# Substitutions in a nanobody against the co-chaperonin GroES

The target was the bacterial co-chaperonin GroES.

Target sequence: MKLRPIEDNVVVKIAAAAEEKTIGGIIIPDTAKEKPQIAEVIAVGTDEDLQAVVKVGDNVLYGKYSGTEVELDGEKYLILSKSDILAIVEE

Starting nanobody, numbered sequentially along the chain: QLQLVESGGGLVQAGGSMRLSCAASGFTDHSILGWHRQAPGKQRELVAKIDLGRTDYDDSVKGRFTISRDNTKNTVYLQMNSLKVEDTAVYYCAAVTHEYDAIESYWGQGTQVTVSS

Folding the sequences together gives this model.
């Protein structure tokens, strides 16, 4: 199966959930098991305005509950539109 | 010419061992490779996958199965030890590729593994 995002859609790979951490002996609450809202861009759609701002390899911040989940061979992906993307995360 | 070809299946007694091979012609080191299986009357399920040396296993096979990859031969292996009758299935090699404008999945033809008591 082949997925080609069209228009302003991107395929992203959901980053691993934030690791549970003990910070100074403090255990992160169970609510920290929520999925992180950061994903890596894997494929970029055909829209030129999208391509100008989003590149493969970028990490993007997106809205909770945005996008459509897709699974290929046990690998989970998310399809986001440009409007679902809130920011590019830079280090 | 991206192609996945499995080999090494057959009949084995419970408690025995078997190694499956998959020739992954044309796939790069960055492809995610794996093994899936389908038992009679069941949905196809992931058994093991390997991505840049990171491995992941279904809980039912942890400690018994080992996935490995030889990039010089473009071959992925599944070493199956302590085999059980419930491991009987058709085993499929699979790959996922990432391109700038697409993601794509590939499947081999499958190889039968039969574990007898």
């Amino acid at each position: 199966m082949k997925l080609r995002p069209i228009e302003d859609n991107v395929v992203v790979k959901i980053a691993a959930a934030a690791e549970e951490k003990t910070i100074g002996g403090i255990i992160i609450p169970d609510t920290a098991k929520e999925k992180p809202q950061i994903a890596e861009v894997i494929a970029v759609g055909t829209d030129e305005d999208l391509q100008a701002v989003v590149k493969v390899g970028d990490n993007v911040l997106y809205g909770k509950y945005s996008g459509t989940e897709v699974e290929l061979d046990g690998e989970k992906y998310l399809i986001l539109s440009k409007s679902d993307i809130l920011a590019i995360v830079e280090e | 010419q991206l192609q996945l070809v499995e080999s090494g299946g057959g009949l084995v007694q419970a408690g025995g061992s078997m190694r499956l091979s998959c020739a992954a012609s044309g796939f790069t080191d960055h492809s995610i490779l794996g093994w899936h299986r389908q038992a009679p009357g069941k949905q196809r399920e992931l058994v093991a996958k390997i991505d840049l040396g990171r491995t992941d296993y279904d809980d039912s096979v942890k400690g018994r199965f080992t996935i490995s990859r030889d990039n010089t031969k473009n071959t992925v292996y599944l070493q199956m030890n302590s085999l059980k009758v419930e491991d009987t299935a058709v085993y499929y090699c699979a790959a996922v590729t990432h391109e700038y404008d697409a993601i794509e999945s590939y499947w081999g033809q499958g190889t039968q593994v039969t574990v007898s008591s």

All structures and binding effects described here came from computation rather than measurement.

## 1. D101V

The first substitution, D101V, replaced a CDR3 aspartate that only grazed target residues L3, R4, P5, A43 and V44. The model predicted a much weaker interface, and the starting design remained the incumbent, the best design so far. The variant could not be placed reliably on the target, and the aspartate's sparse contacts did not explain so large a loss.

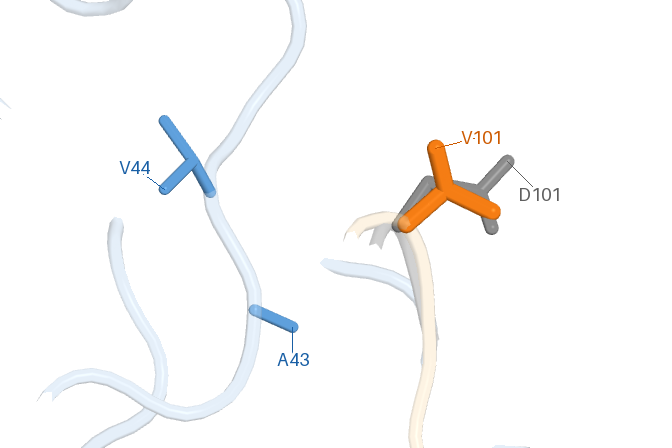
D101V beside target A43 and V44, with the old side chain in gray, the new one in orange and the target's residues in blue. Dashes in these pictures mark polar contacts in a single prediction; some don't hold up in repeat predictions, and the text doesn't count them.

## 2. I32K/K49R

I32K/K49R changed a residue in each of CDR1 and CDR2. Both had packed against target E75, with which K49 also formed a salt bridge. The pair was predicted to be affinity-lowering and was not retained. No dependable pose emerged, so neither substitution could be singled out, but extra positive charge near E75 was apparently not enough to help.

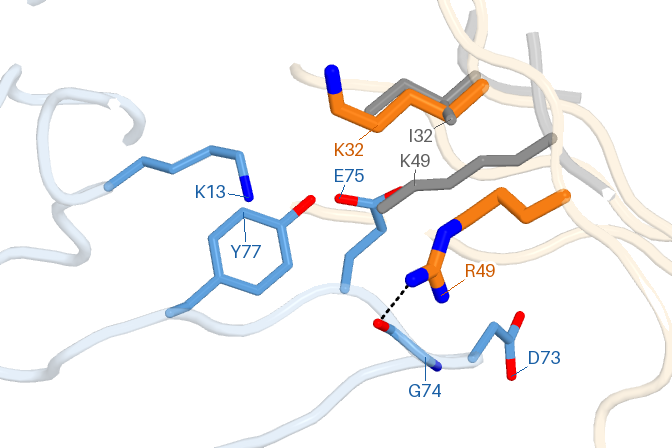
I32K/K49R with target K13, D73, G74, E75 and Y77.

## 3. H30R/L52R

H30R/L52R placed arginines at positions in CDR1 and CDR2 that had no consistent contact with the target. The variant's predicted affinity was far higher, and it became the incumbent. R52 formed a salt bridge with target E40, whereas R30 only brushed target I42 and V56. The long, charged side chain reaching E40 offered the likeliest explanation, although neither substitution was tried alone.

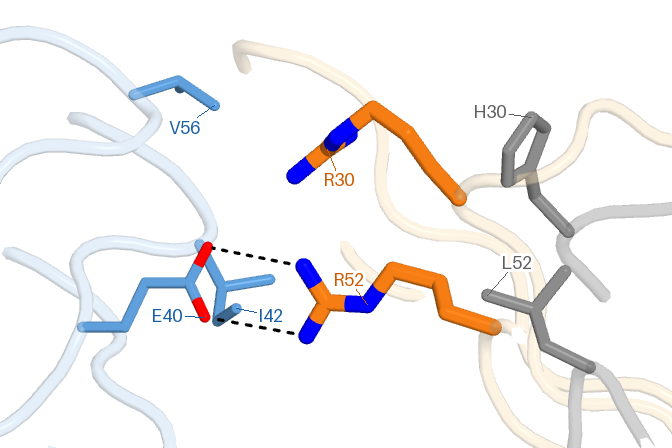
H30R/L52R with target E40, I42 and V56.

## 4. A102L

A102L enlarged a CDR3 alanine that rested against target K2 and R4. In the model this greatly weakened the interface, and alanine was kept. Leucine touched the same two residues, and binder D101 gained contacts with target A43 and V44, including a hydrogen bond to the V44 backbone. However, binder Y100 lost its backbone hydrogen bond to V44, S105 its packing against target L72, and W107 its hydrogen bond to target D73. The added bulk probably displaced the loop.

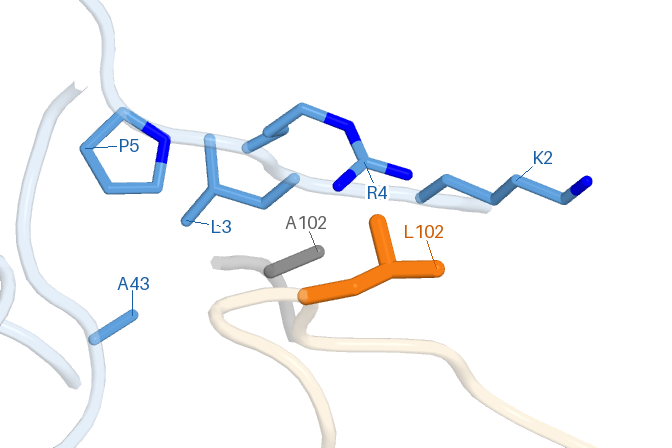
A102L with target K2, L3, R4, P5 and A43.

## 5. A102W

A102W put an aromatic side chain at the same position beside target K2 and R4. It was computed to be strongly affinity-lowering and was set aside. The model found no convincing bound arrangement. Together with the leucine result, this suggested that the site had room only for a small residue.

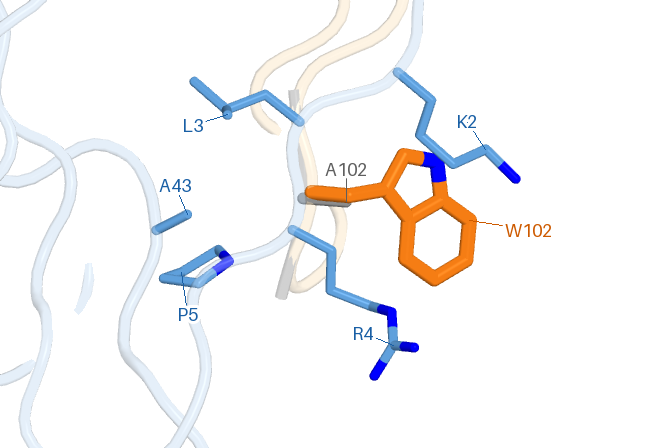
A102W with target K2, L3, R4, P5 and A43.

## 6. I103T

I103T altered a CDR3 isoleucine that shared a backbone hydrogen bond with target L3 and packed among target L3, V11, L72 and Y77. Predicted affinity fell far below that of the incumbent, which was retained. The variant's pose was uncertain, but the smaller threonine would probably underfill this hydrophobic pocket and bury a polar hydroxyl in it.

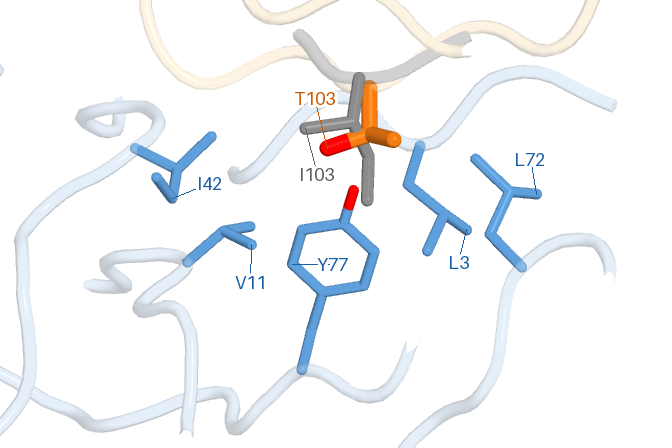
I103T, superimposed on the earlier design's pose, with target L3, V11, I42, L72 and Y77.

## 7. I32R/H98L

I32R/H98L replaced the isoleucine beside target E75 and a CDR3 histidine that lay against target I42 and Y77, hydrogen-bonding to the latter. The model indicated a much weaker interface, and the pair was dropped. No reliable contacts could be assigned. Leucine's side chain cannot form the histidine's hydrogen bond, a plausible cost, although this trial did not separate the two substitutions.

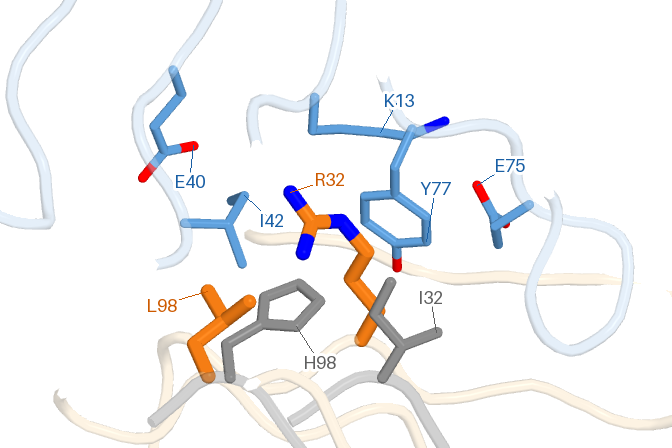
I32R/H98L with target K13, E40, I42, E75 and Y77.

## 8. D101T/E104L

D101T/E104L removed two acidic side chains from CDR3. D101 lightly touched the target around R4 and V44, while E104 packed against target K2. The prediction classed the variant as strongly affinity-lowering, so the incumbent stood. No trustworthy complex was obtained. Losing negative charge near the basic K2 and R4 may have mattered, but each substitution's share was unknown.

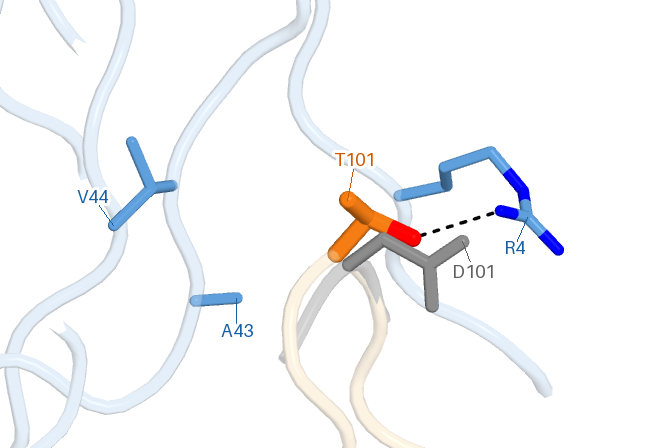
D101T with target R4, A43 and V44.

## 9. H98F

H98F exchanged the histidine contacting target I42 and Y77 for another aromatic residue. The expected affinity was far lower than the incumbent's, and histidine stayed. The variant had no well-defined pose. Phenylalanine, like leucine, lacks a polar side-chain group, which suggested that hydrophobic packing could not replace the hydrogen bond to Y77.

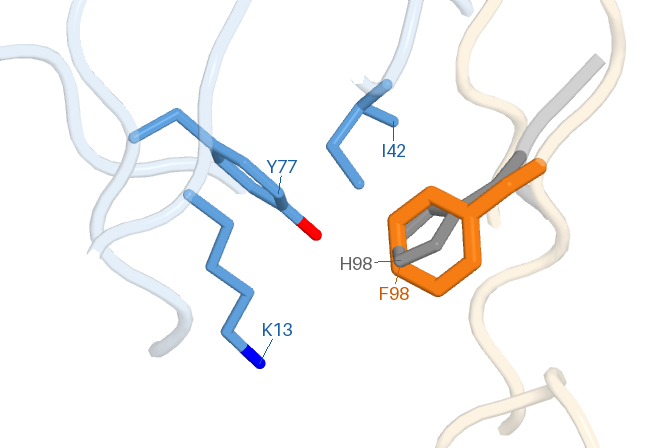
H98F with target K13, I42 and Y77.

## 10. D101Y/I103L

D101Y/I103L changed the aspartate near target R4 and V44 and the isoleucine in the hydrophobic pocket. The modelled interface was greatly weakened, and neither substitution was carried forward. Y101 made only glancing contacts, now extending to target Q51. L103 kept the backbone bond to target L3 and packed against target V11, I42 and Y77, but no longer against L3 or L72. Leucine's different branching may have fitted the pocket less well, though the tyrosine could also have contributed.

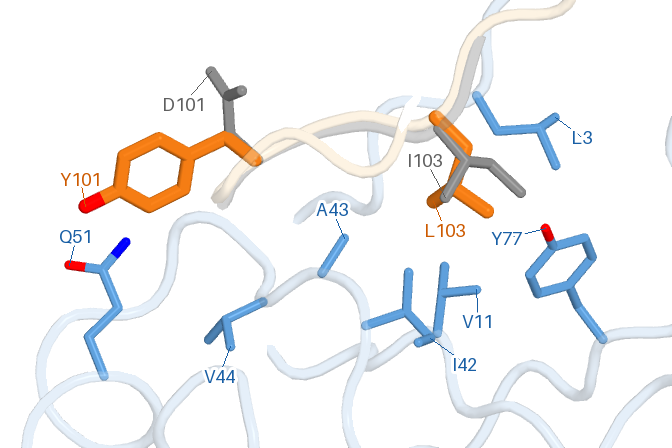
D101Y/I103L with target L3, V11, I42, A43, V44, Q51 and Y77.

## 11. D101M/I103V

D101M/I103V replaced the same loosely contacting aspartate and pocket-filling isoleucine. The pair was predicted to be strongly affinity-lowering, leaving the incumbent unchanged. M101 packed against target V44, and binder V96 gained packing against target L72. V103 retained the backbone bond and its contacts with target L72 and Y77, but lost packing against L3 and V11. An underfilled pocket, the missing charge at position 101, or both could have outweighed the new contacts.

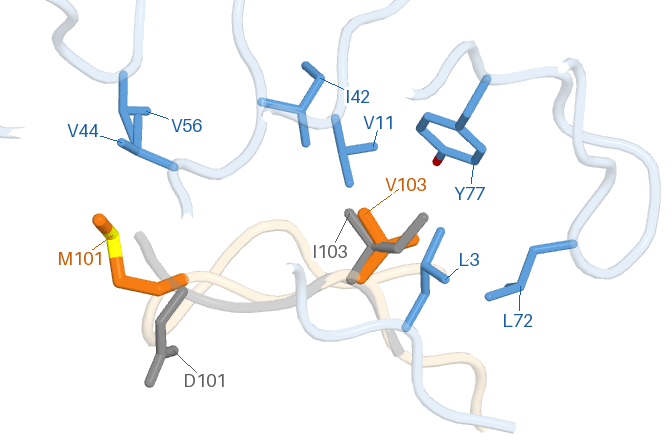
D101M/I103V with target L3, V11, I42, V44, V56, L72 and Y77.

## 12. V96I

V96I lengthened a CDR3 valine that, in the incumbent, only skimmed target L72, E75 and Y77. Predicted affinity was higher, and the variant, still carrying H30R/L52R, became the incumbent. I96 packed against L72 and E75, although binder S105 lost its packing against target D73. The extra carbon probably closed a small gap while preserving valine's β-branched shape.

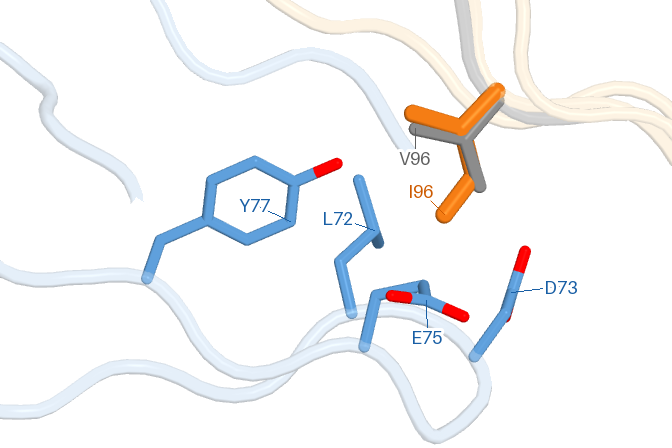
V96I with target L72, D73, E75 and Y77.

## 13. I103M

I103M introduced an unbranched side chain where isoleucine had touched target L3, V11, L72 and Y77. According to the model the interface was much weaker, and isoleucine was kept. Methionine preserved the backbone bond and most of the packing but traded L72 for target I42. Binder I96 gained packing against target D73, while W107 lost its hydrogen bond to that residue. With the earlier replacements, this suggested that the pocket required isoleucine's shape as well as its hydrophobicity.

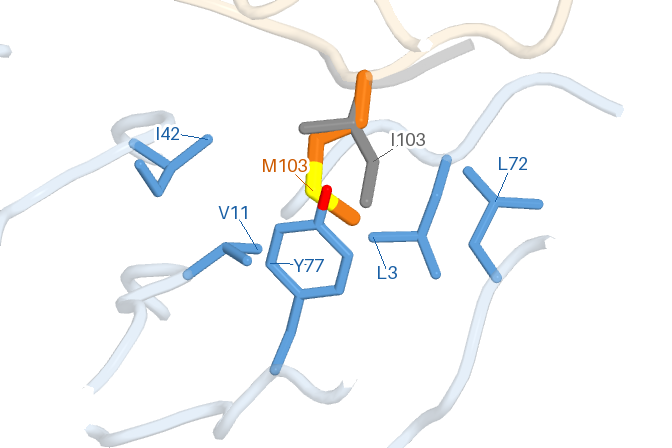
I103M with target L3, V11, I42, L72 and Y77.

## 14. I32R/Y100M

I32R/Y100M replaced the isoleucine against target E75 and a CDR3 tyrosine that touched target V56 and shared a backbone hydrogen bond with target V44. The variant was computed to be roughly affinity-preserving and did not displace the incumbent.

M100 reproduced both of the tyrosine's interactions, suggesting that the ring was dispensable. R32 formed a salt bridge with E75 and a hydrogen bond to the backbone of target D73. Binder H36 and L46 gained packing against target D73 and G74, respectively, and binder D51 formed a salt bridge with target K13, while W107 lost its hydrogen bond to D73. The contacts did not explain why these additions brought no net gain.

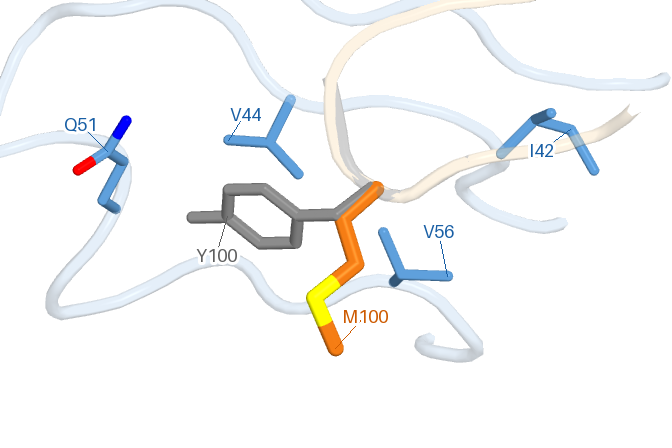
Y100M with target I42, V44, Q51 and V56.

## 15. E99S

E99S shortened a CDR3 glutamate in marginal contact with target I42 and A43. The expected affinity was about the same as that of the incumbent, which was retained. Serine touched the same residues just as lightly, so this side chain probably contributed little to the interface.

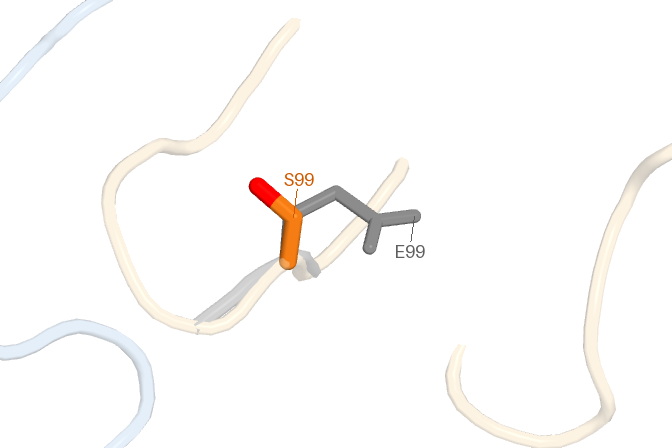
E99S, with no target residue near enough to be drawn.

## 16. D101N

D101N substituted a neutral amide for the aspartate, which in this incumbent formed a salt bridge with target R4. The model predicted a weaker interface, and aspartate stayed. N101 lacked the salt bridge, instead packing against target A43 and V44 and hydrogen-bonding to the V44 backbone. Binder Y100 lost its own backbone bond to V44, while I96 gained packing against target D73. Every variant that replaced D101 had removed its charge and fared worse, consistent with a role for the carboxylate in engaging R4 or positioning the loop.

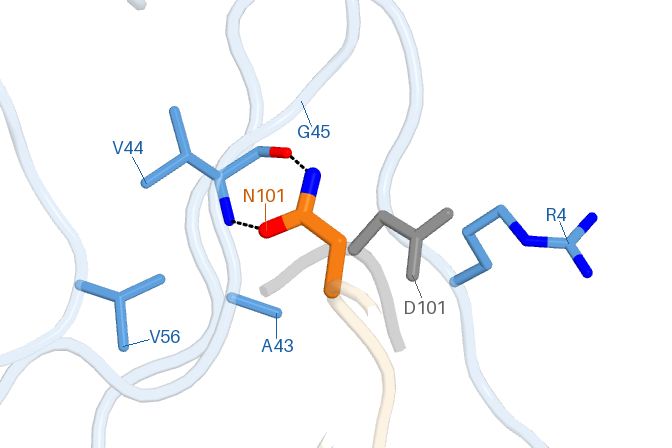
D101N with target R4, A43, V44, G45 and V56.

## The final design and the target's preferences

The best design was H30R/L52R/V96I, which had a confidently modelled interface and was predicted to bind far better than the starting nanobody.

Final sequence: QLQLVESGGGLVQAGGSMRLSCAASGFTDRSILGWHRQAPGKQRELVAKIDRGRTDYDDSVKGRFTISRDNTKNTVYLQMNSLKVEDTAVYYCAAITHEYDAIESYWGQGTQVTVSS

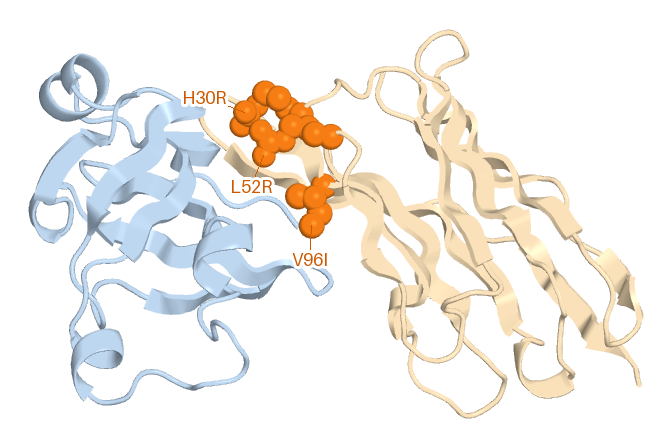
The final complex, with the target in pale blue, the binder in pale orange and the H30R/L52R/V96I side chains as orange spheres.

The predictions favored an interface carried by CDR3, with binder positions 100, 103 and 105 forming backbone hydrogen bonds to target V44, L3 and M1, respectively. Within that loop they preferred isoleucine at 103 for the hydrophobic pocket, a small alanine at 102, a hydrogen-bonding histidine at 98 beside target Y77, and an acidic aspartate at 101 near target R4. At 96, isoleucine suited target L72 and E75 better than valine did.

Around this core, the favored design paired binder R52 with target E40 and binder K49 with target E75, while I32 packed against E75 and framework W107 hydrogen-bonded to target D73. The benefit of R52 was seen only together with R30. Serine was tolerated at 99, as was the I32R/Y100M pair. The predictions argued against adding bulk at 102, placing a nonpolar residue at 98, removing the charge at 101, combining I32K with K49R, or changing the size, branching or polarity of the side chain at 103.